Shaping a minibinder for a transposase family protein

A tryptophan, set in a helix beside leucines and an arginine, marks the site on our target, a transposase family protein from Anaerolineae. Every structure here and every effect on binding comes from computation, not from experiment.

The target sequence: MGILIGQEAKPMITFENLSKRPSTFKSFTGVSVVAFEELLAQVTPLWVESERARLARPQRKRAIGGGRKPALALREQLLLTLVWLRLYLTTEALGDLFGIDKATVSRYTRRRLPVLRALARPP

The starting minibinder, 92 residues long: MRRRRMSPEDREKYNEAFSKFLSLVIKHGRLVREHKYSELSPEAQESFDRAYRLWNDRLDYRSGGGLDPRLPESYHRKFMEEYEKLVELLEE

Predicted starting complex, target first:
Amino acid sequence: MGILIGQEAKPMITFENLSKRPSTFKSFTGVSVVAFEELLAQVTPLWVESERARLARPQRKRAIGGGRKPALALREQLLLTLVWLRLYLTTEALGDLFGIDKATVSRYTRRRLPVLRALARPP
Amino acid sequence: MRRRRMSPEDREKYNEAFSKFLSLVIKHGRLVREHKYSELSPEAQESFDRAYRLWNDRLDYRSGGGLDPRLPESYHRKFMEEYEKLVELLEE
């Protein structure tokens, strides 16, 4: 066990650590932990469909097994997106907070907005 | 040039509108899942439609402008007015 986690930028914010502080969670995201989890449940099937469509594109060169693993799980991606929408932080600052590079922050926020837009669509 | 910096009061109104929109999204999904959206009055349904369009305009603006919300104050005011109307309609 010689590997130290977070050598480059240990995440300061995760769902696990932020959800233990409900007032802070709401300040950072705009919603309670319970509301966030309901939002996540609504987002999940739309995200799965969006990702399936993206990976099925015929032009993509691919290794066996399809794709690369995401740096953050969907729950963490939603959390990052809400913090991005609520706070006026740069992508670099958000990357430092979540332990990922700013290009990944930009990619995640760009890909989550269409899903959030679809959620609010009336039937 | 970034001449326009939101005052602390304007930032608070933006944050409040953001939180209220998320509350509407969650409520909307709950109503659809429970098969209760169609039971809303036509006025309440139209109010949801207007709030949805305002939110999408905001998201389109934000996606082009990054993290800094630069929507005109009129968008925030219109959304808050719609939100308050919708809350009253849903309490009936």
């Amino acid at each position: 066990m010689g590997i130290l986690i977070g050598q480059e930028a240990k995440p300061m914010i995760t769902f696990e650590n932020l959800s233990k502080r409900p007032s802070t969670f709401k300040s950072f995201t705009g919603v309670s932990v319970v509301a966030f989890e309901e939002l996540l449940a609504q987002v999940t099937p739309l995200w799965v469909e969006s990702e399936r469509a993206r990976l099925a594109r015929p032009q993509r060169k691919r290794a066996i097994g399809g794709g690369r693993k995401p740096a953050l799980a969907l729950r963490e991606q939603l959390l990052l997106t809400l913090v991005w929408l609520r706070l006026y932080l740069t992508t670099e600052a958000l990357g430092d907070l979540f332990g990922i590079d700013k290009a990944t922050v930009s990619r995640y926020t760009r890909r989550r907005l269409p899903v959030l837009r679809a959620l609010a669509r009336p039937p | 040039m970034r001449r326009r910096r939101m005052s602390p009061e304007d930032r608070e109104k933006y944050n409040e509108a953001f939180s209220k929109f998320l509350s509407l999204v969650i409520k909307h999904g709950r109503l659809v899942r429970e098969h209760k959206y169609s039971e809303l009055s036509p006025e309440a349904q139209e109010s949801f439609d207007r709030a949805y369009r305002l939110w999408n305009d905001r998201l389109d603006y934000r996606s082009g402008g990054g993290l800094d919300p630069r929507l005109p104050e009129s968008y925030h005011r219109k959304f808050m007015e719609e939100y308050e109307k919708l809350v009253e309609l849903l309490e009936e």

Each step makes one or more swaps in the parent sequence, the best design so far. Target residues are always called that; all others are the binder's.

In the first helix, Tyr14 hydrogen-bonds to the backbone of target Leu85, Asn15 meets target Arg86, and Val25 rests on target Leu119 and Ala120. Does Y14W/N15W/V25W cost us anything in binding? Yes, much predicted binding is lost. No reliable bound arrangement emerges. Three tryptophans may overcrowd the interface, but none can be blamed individually.

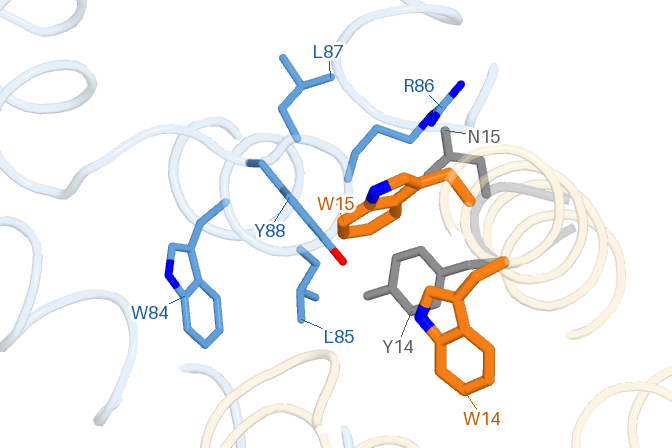
N15W and Y14W beside target Trp84 through Tyr88, with old side chains gray, new ones orange and target residues blue. Throughout, dashed lines are the polar contacts of just the one model drawn; a bond that most other predictions lack is treated as absent in the text.

Gly29 just grazes target Gln42. Does the G29A variant bind less well than the parent sequence? Yes, far less well in the prediction. The binder's placement becomes uncertain, suggesting that this spot lacks room even for a methyl group.

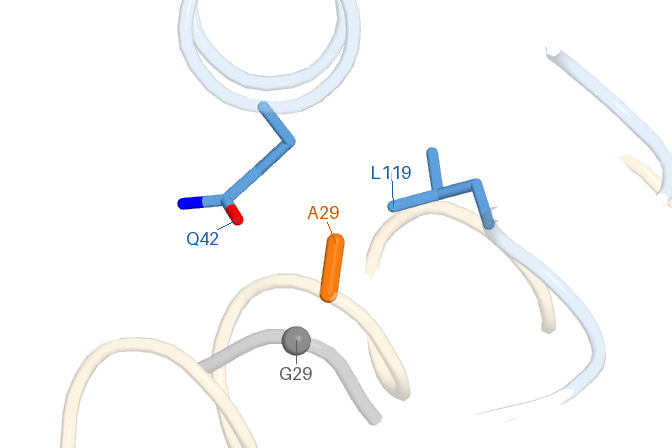
G29A near target Gln42 and Leu119.

Phe18, in the first helix, lies against target Leu85 and Arg86. What happens to binding in the F18H variant? It is predicted to stay put. Histidine keeps both contacts and hydrogen-bonds to the backbone of target Thr29, perhaps offsetting the cost of burying a more polar ring. The parent keeps Phe18.

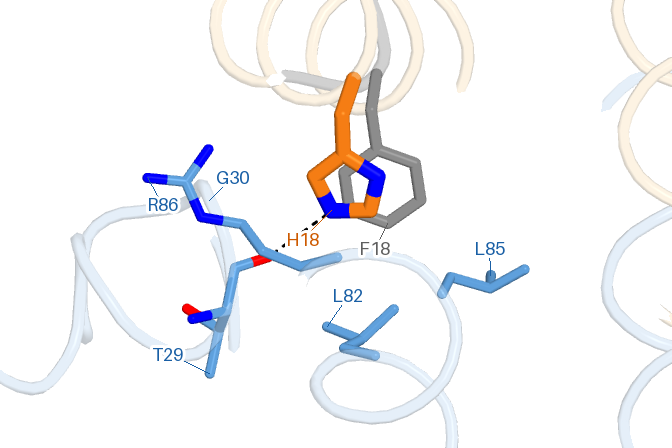
F18H among target Thr29, Leu85 and Arg86.

Lys20, on the same helix, has no lasting contact with the target. Would the K20L variant outcompete the parent sequence? No, it is predicted to lose, though with some doubt. Leucine finds no partner either, so the contacts offer no explanation.

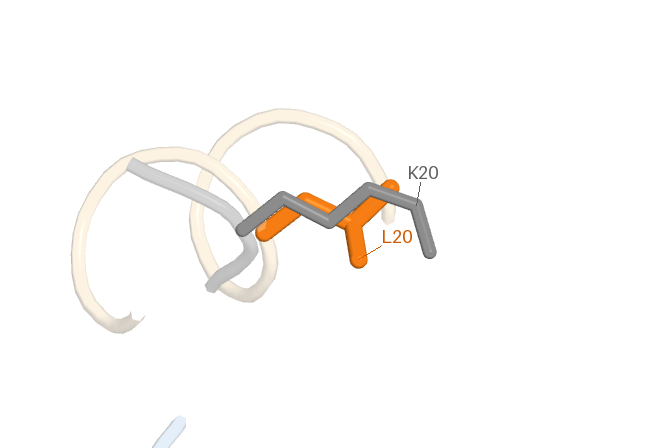
K20L, with no target residue near enough to draw.

Gly64, in the second helix, also lacks a steady target partner. Verdict on G64R? Strongly beneficial, as computed, and the swap joins the parent sequence. Arg64 makes no stable contact itself, but His28 now meets target Ala120 and Tyr52 hydrogen-bonds to target Arg121, while Val25 eases off target Leu119. Replacing a flexible glycine may steady the helix.

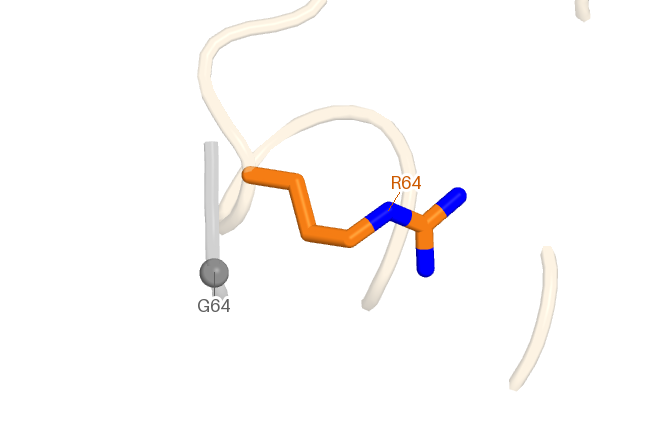
G64R, with no target residue in range.

Leu22 nestles against target Val31 and Leu82. On the second helix, Asn56 hydrogen-bonds to target Arg117 and Tyr61 leans on target Tyr88. Does L22A/N56G/Y61M cost us any binding? Yes, the predicted loss is large. Ala22 only brushes target Val31, Gly56 holds the arginine by a backbone hydrogen bond alone, and Met61 loses contact. Each swap gives up packing, so any could contribute.

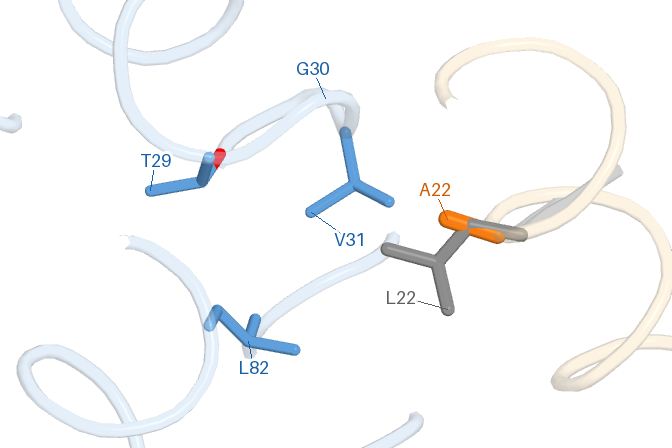
L22A near target Val31 and Leu82.

Ile26 fits against target Ala35, Glu38 and Leu39, Gly29 skims target Gln42 and Leu119, and Arg58 hydrogen-bonds to target Tyr88 and the backbone of target Leu85. Does I26V/G29P/R58W bind less well than the parent? Yes, it is modelled to bind much less well. Val26 retains only target Leu39, Pro29 presses on target Leu119, and Trp58 loses the hydrogen bonds. Proline may also distort the first helix, though its effect is not isolated.

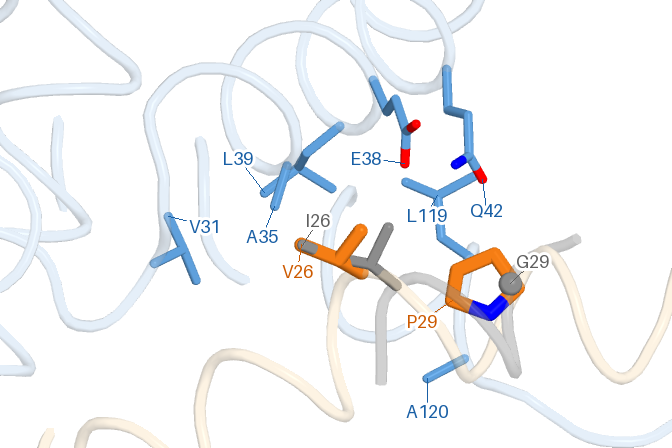
I26V and G29P facing target Glu38, Leu39, Gln42 and Leu119.

His35 sits in a loop without engaging the target. What happens to binding with H35E? It is expected to go down. Glu35 makes no steady contact either, yet Phe18 leaves target Gly30, and His28 and Val32 leave target Ala120. The loop may influence how the first helix sits.

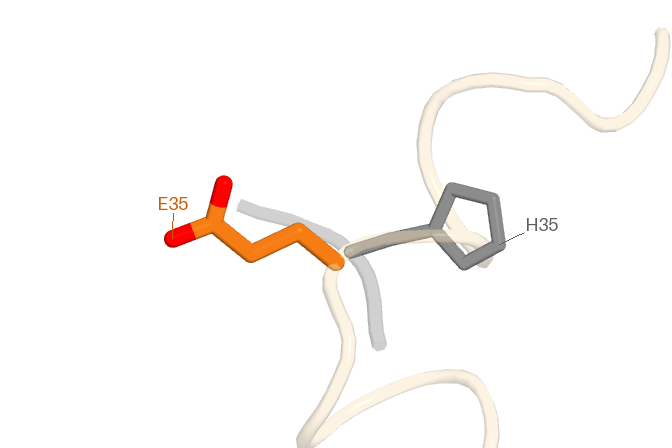
H35E, with no target residue close enough to show.

The loop residue Tyr37 covers target Pro122 and Pro123, while Asn56 holds target Arg117 and Tyr61 touches target Tyr88. Would Y37M/N56W/Y61L outcompete the parent sequence? No, by prediction it would lose badly. The binder shifts, Met37 and Leu61 disengage, and Trp56 lies on the arginine without a hydrogen bond. Aromatic rings pack well on prolines, so losing Tyr37 is one plausible contributor.

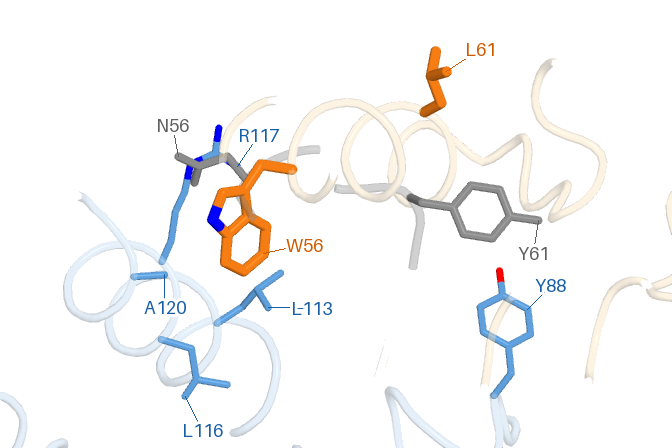
N56W and Y61L near target Tyr88 and Arg117.

In the current parent, Arg30 scarcely reaches target Glu38 and Gln42. Verdict on R30N? Detrimental to predicted binding. Asn30 gains a hydrogen bond to target Gln42, but those from Ser19 to target Arg86 and from Tyr52 to target Arg121 disappear. A positive charge near the glutamate may help even without close contact.

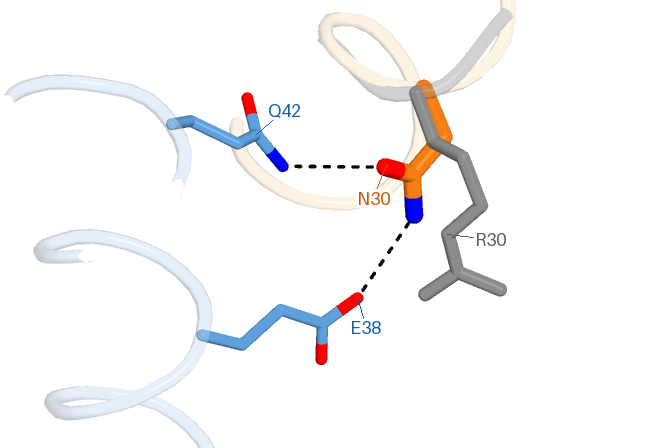
R30N opposite target Glu38 and Gln42.

Asn15 and Ser19 both engage target Arg86, Ser19 also hydrogen-bonds to the backbone of target Gly30, and His35 stands clear. Is there a cost to N15P/S19T/H35A? Yes, computed binding falls sharply. Pro15 now leans on target Tyr88, Thr19 loses the bond to the glycine, and Ala35 stays clear. Proline and branched threonine both suit helices poorly, which may contribute.

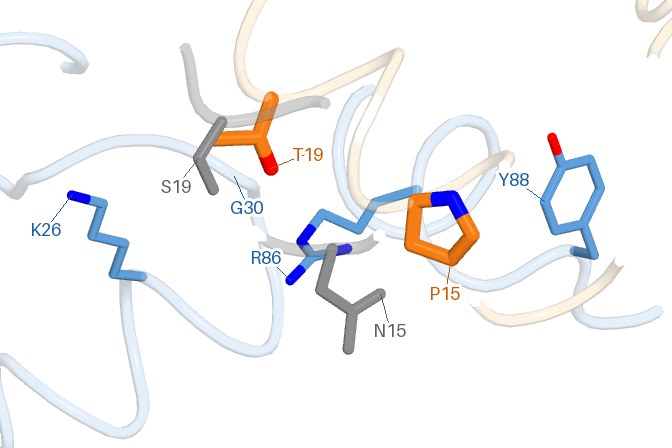
S19T and N15P beside target Gly30, Arg86 and Tyr88.

Phe18 contacts target Gly30, Leu85 and Arg86, Val25 grazes target Leu119, and His35 has no partner. What happens to binding with F18W/V25Y/H35Y? It is predicted to drop steeply. Trp18 and Tyr25 add hydrogen bonds to the backbone at target Thr29 and Leu116, respectively, Tyr35 stays free, and Trp55 loses target Ala120. The extra bulk may outweigh the new bonds.

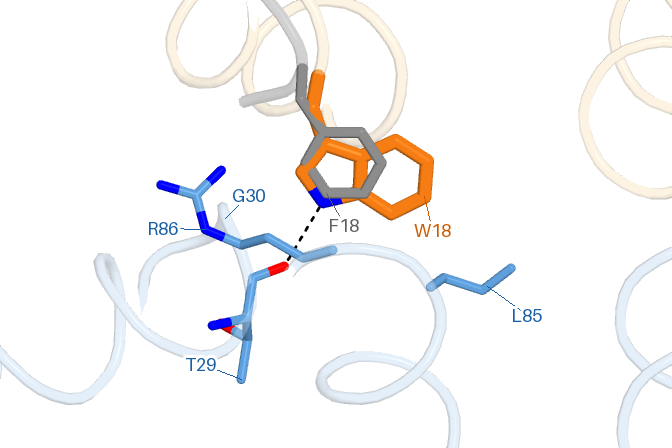
F18W among target Thr29, Gly30, Leu85 and Arg86.

Trp55, in the second helix, spans target Leu116, Arg117 and Ala120 and hydrogen-bonds to that leucine's backbone; Arg30 and His35 touch little or nothing. Would R30N/H35F/W55F outcompete the parent? No, it is expected to fall far behind. Phe55, lacking tryptophan's ring NH, merely brushes target Leu116, and the other two gain no firm contact. The smaller ring probably matters, but R30N is already unfavorable alone.

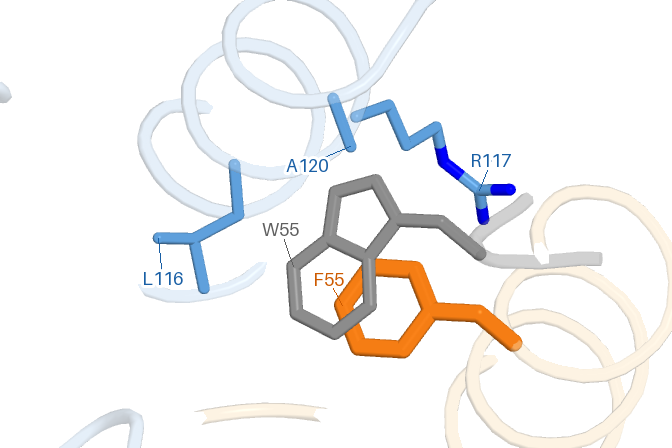
W55F against target Leu116, Arg117 and Ala120.

Leu59 sits among target Leu85, Leu113, Leu116 and Arg117. Verdict on L59E? Severely detrimental in the prediction. The binder has no dependable placement, probably because burying a charge among leucines costs more than the nearby arginine can repay.

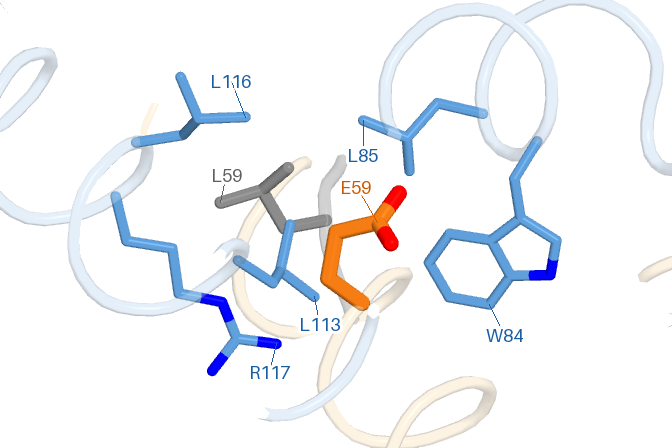
L59E surrounded by target Leu85, Leu113, Leu116 and Arg117.

His28, in the first helix, rests on target Ala120. Does H28G cost us anything? Yes, a great deal of modelled binding. Gly28 hardly reaches the alanine, and Trp55 loses its packing against target Leu116 and Ala120. Glycine may loosen the helix as well as removing a contact.

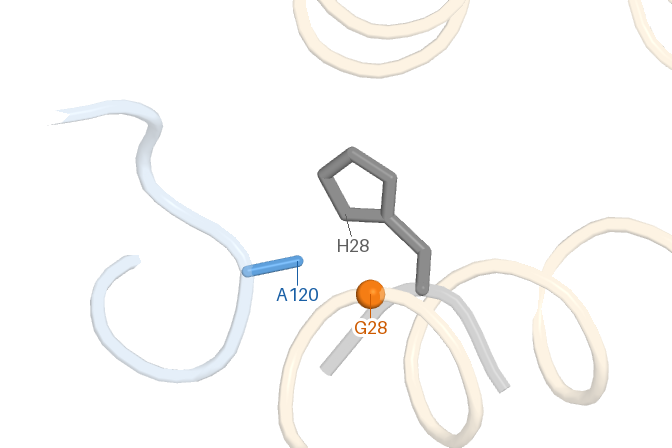
H28G next to target Ala120.

Asn15 lies against target Arg86 and hydrogen-bonds to it through its own backbone. Does the N15D variant bind less well than the parent sequence? No, it is predicted to bind better, and the swap is carried forward. The contacts are unchanged, but aspartate adds negative charge at nearly the same size, which plausibly attracts the arginine.

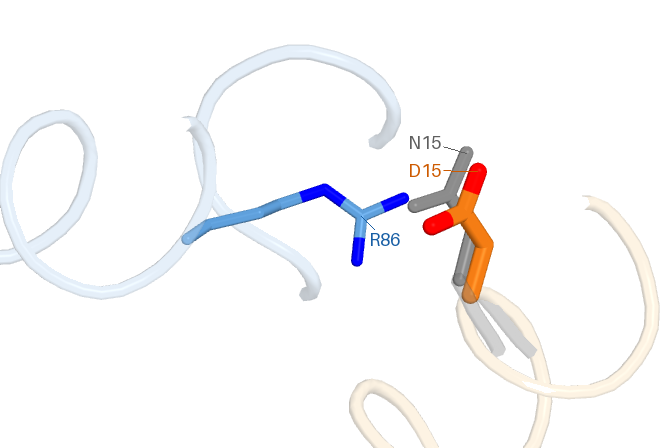
N15D next to target Arg86.

Arg3, in the opening loop, has no steady partner. Arg58 hydrogen-bonds to target Leu85 and Tyr88, while Arg62 bonds to the backbone at target Trp84 and Leu89 and packs nearby. What happens to binding with R3Y/R58F/R62Q? It is predicted to go up, and all three swaps are kept. Tyr3 settles on target Leu87, Phe58 makes no lasting contact, and Gln62 hydrogen-bonds to the backbone of target Leu85. Asp15 now forms a salt bridge with target Arg86. Shedding positive charge may suit this arginine-bearing site, though no single swap can take the credit.

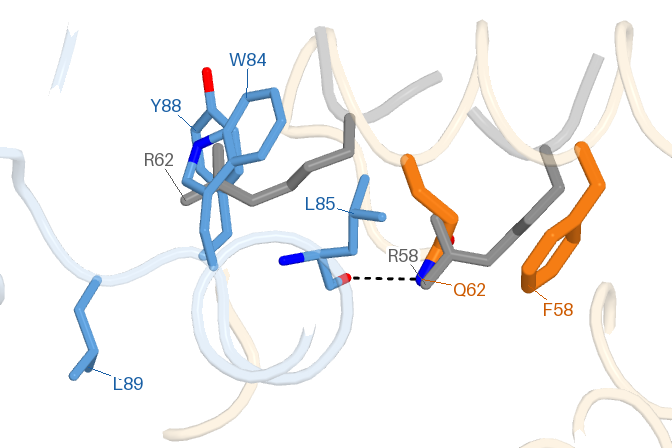
R62Q and R58F near target Trp84, Leu85, Tyr88 and Leu89.

The best design overall carries R3Y/N15D/R58F/R62Q/G64R and is predicted to bind far better than the start: MRYRRMSPEDREKYDEAFSKFLSLVIKHGRLVREHKYSELSPEAQESFDRAYRLWNDFLDYQSRGGLDPRLPESYHRKFMEEYEKLVELLEE

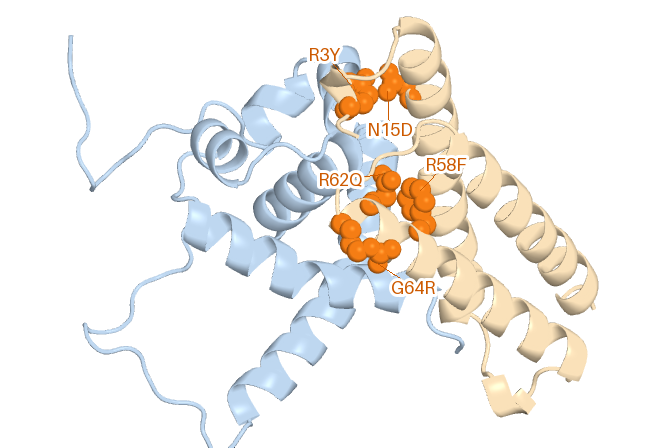
The final complex, with the target pale blue, the binder pale orange and side chains changed from the start as orange spheres.

The predictions favor two helices that lay hydrophobic side chains on the target: Leu22 on target Val31 and Leu82, Ile26 on target Ala35 and Leu39, and Trp55 and Leu59 around target Leu116. Rings extend this surface, with His28 on target Ala120 and Tyr37, Phe48 and Tyr52 around target Pro122. Position 18 accepts phenylalanine or histidine. Among these positions, only 18, 28 and 59 are tested by single swaps.

They also favor acidic partners for the target's arginines, Asp15 for target Arg86 and the unchanged Asp60 for target Arg117, along with glycine at 29, arginine at 30 and 64, and histidine at 35, despite little direct contact at those four. They argue against a charge at 59 and, less directly, against several bulky additions at once or new prolines and glycines within the helices.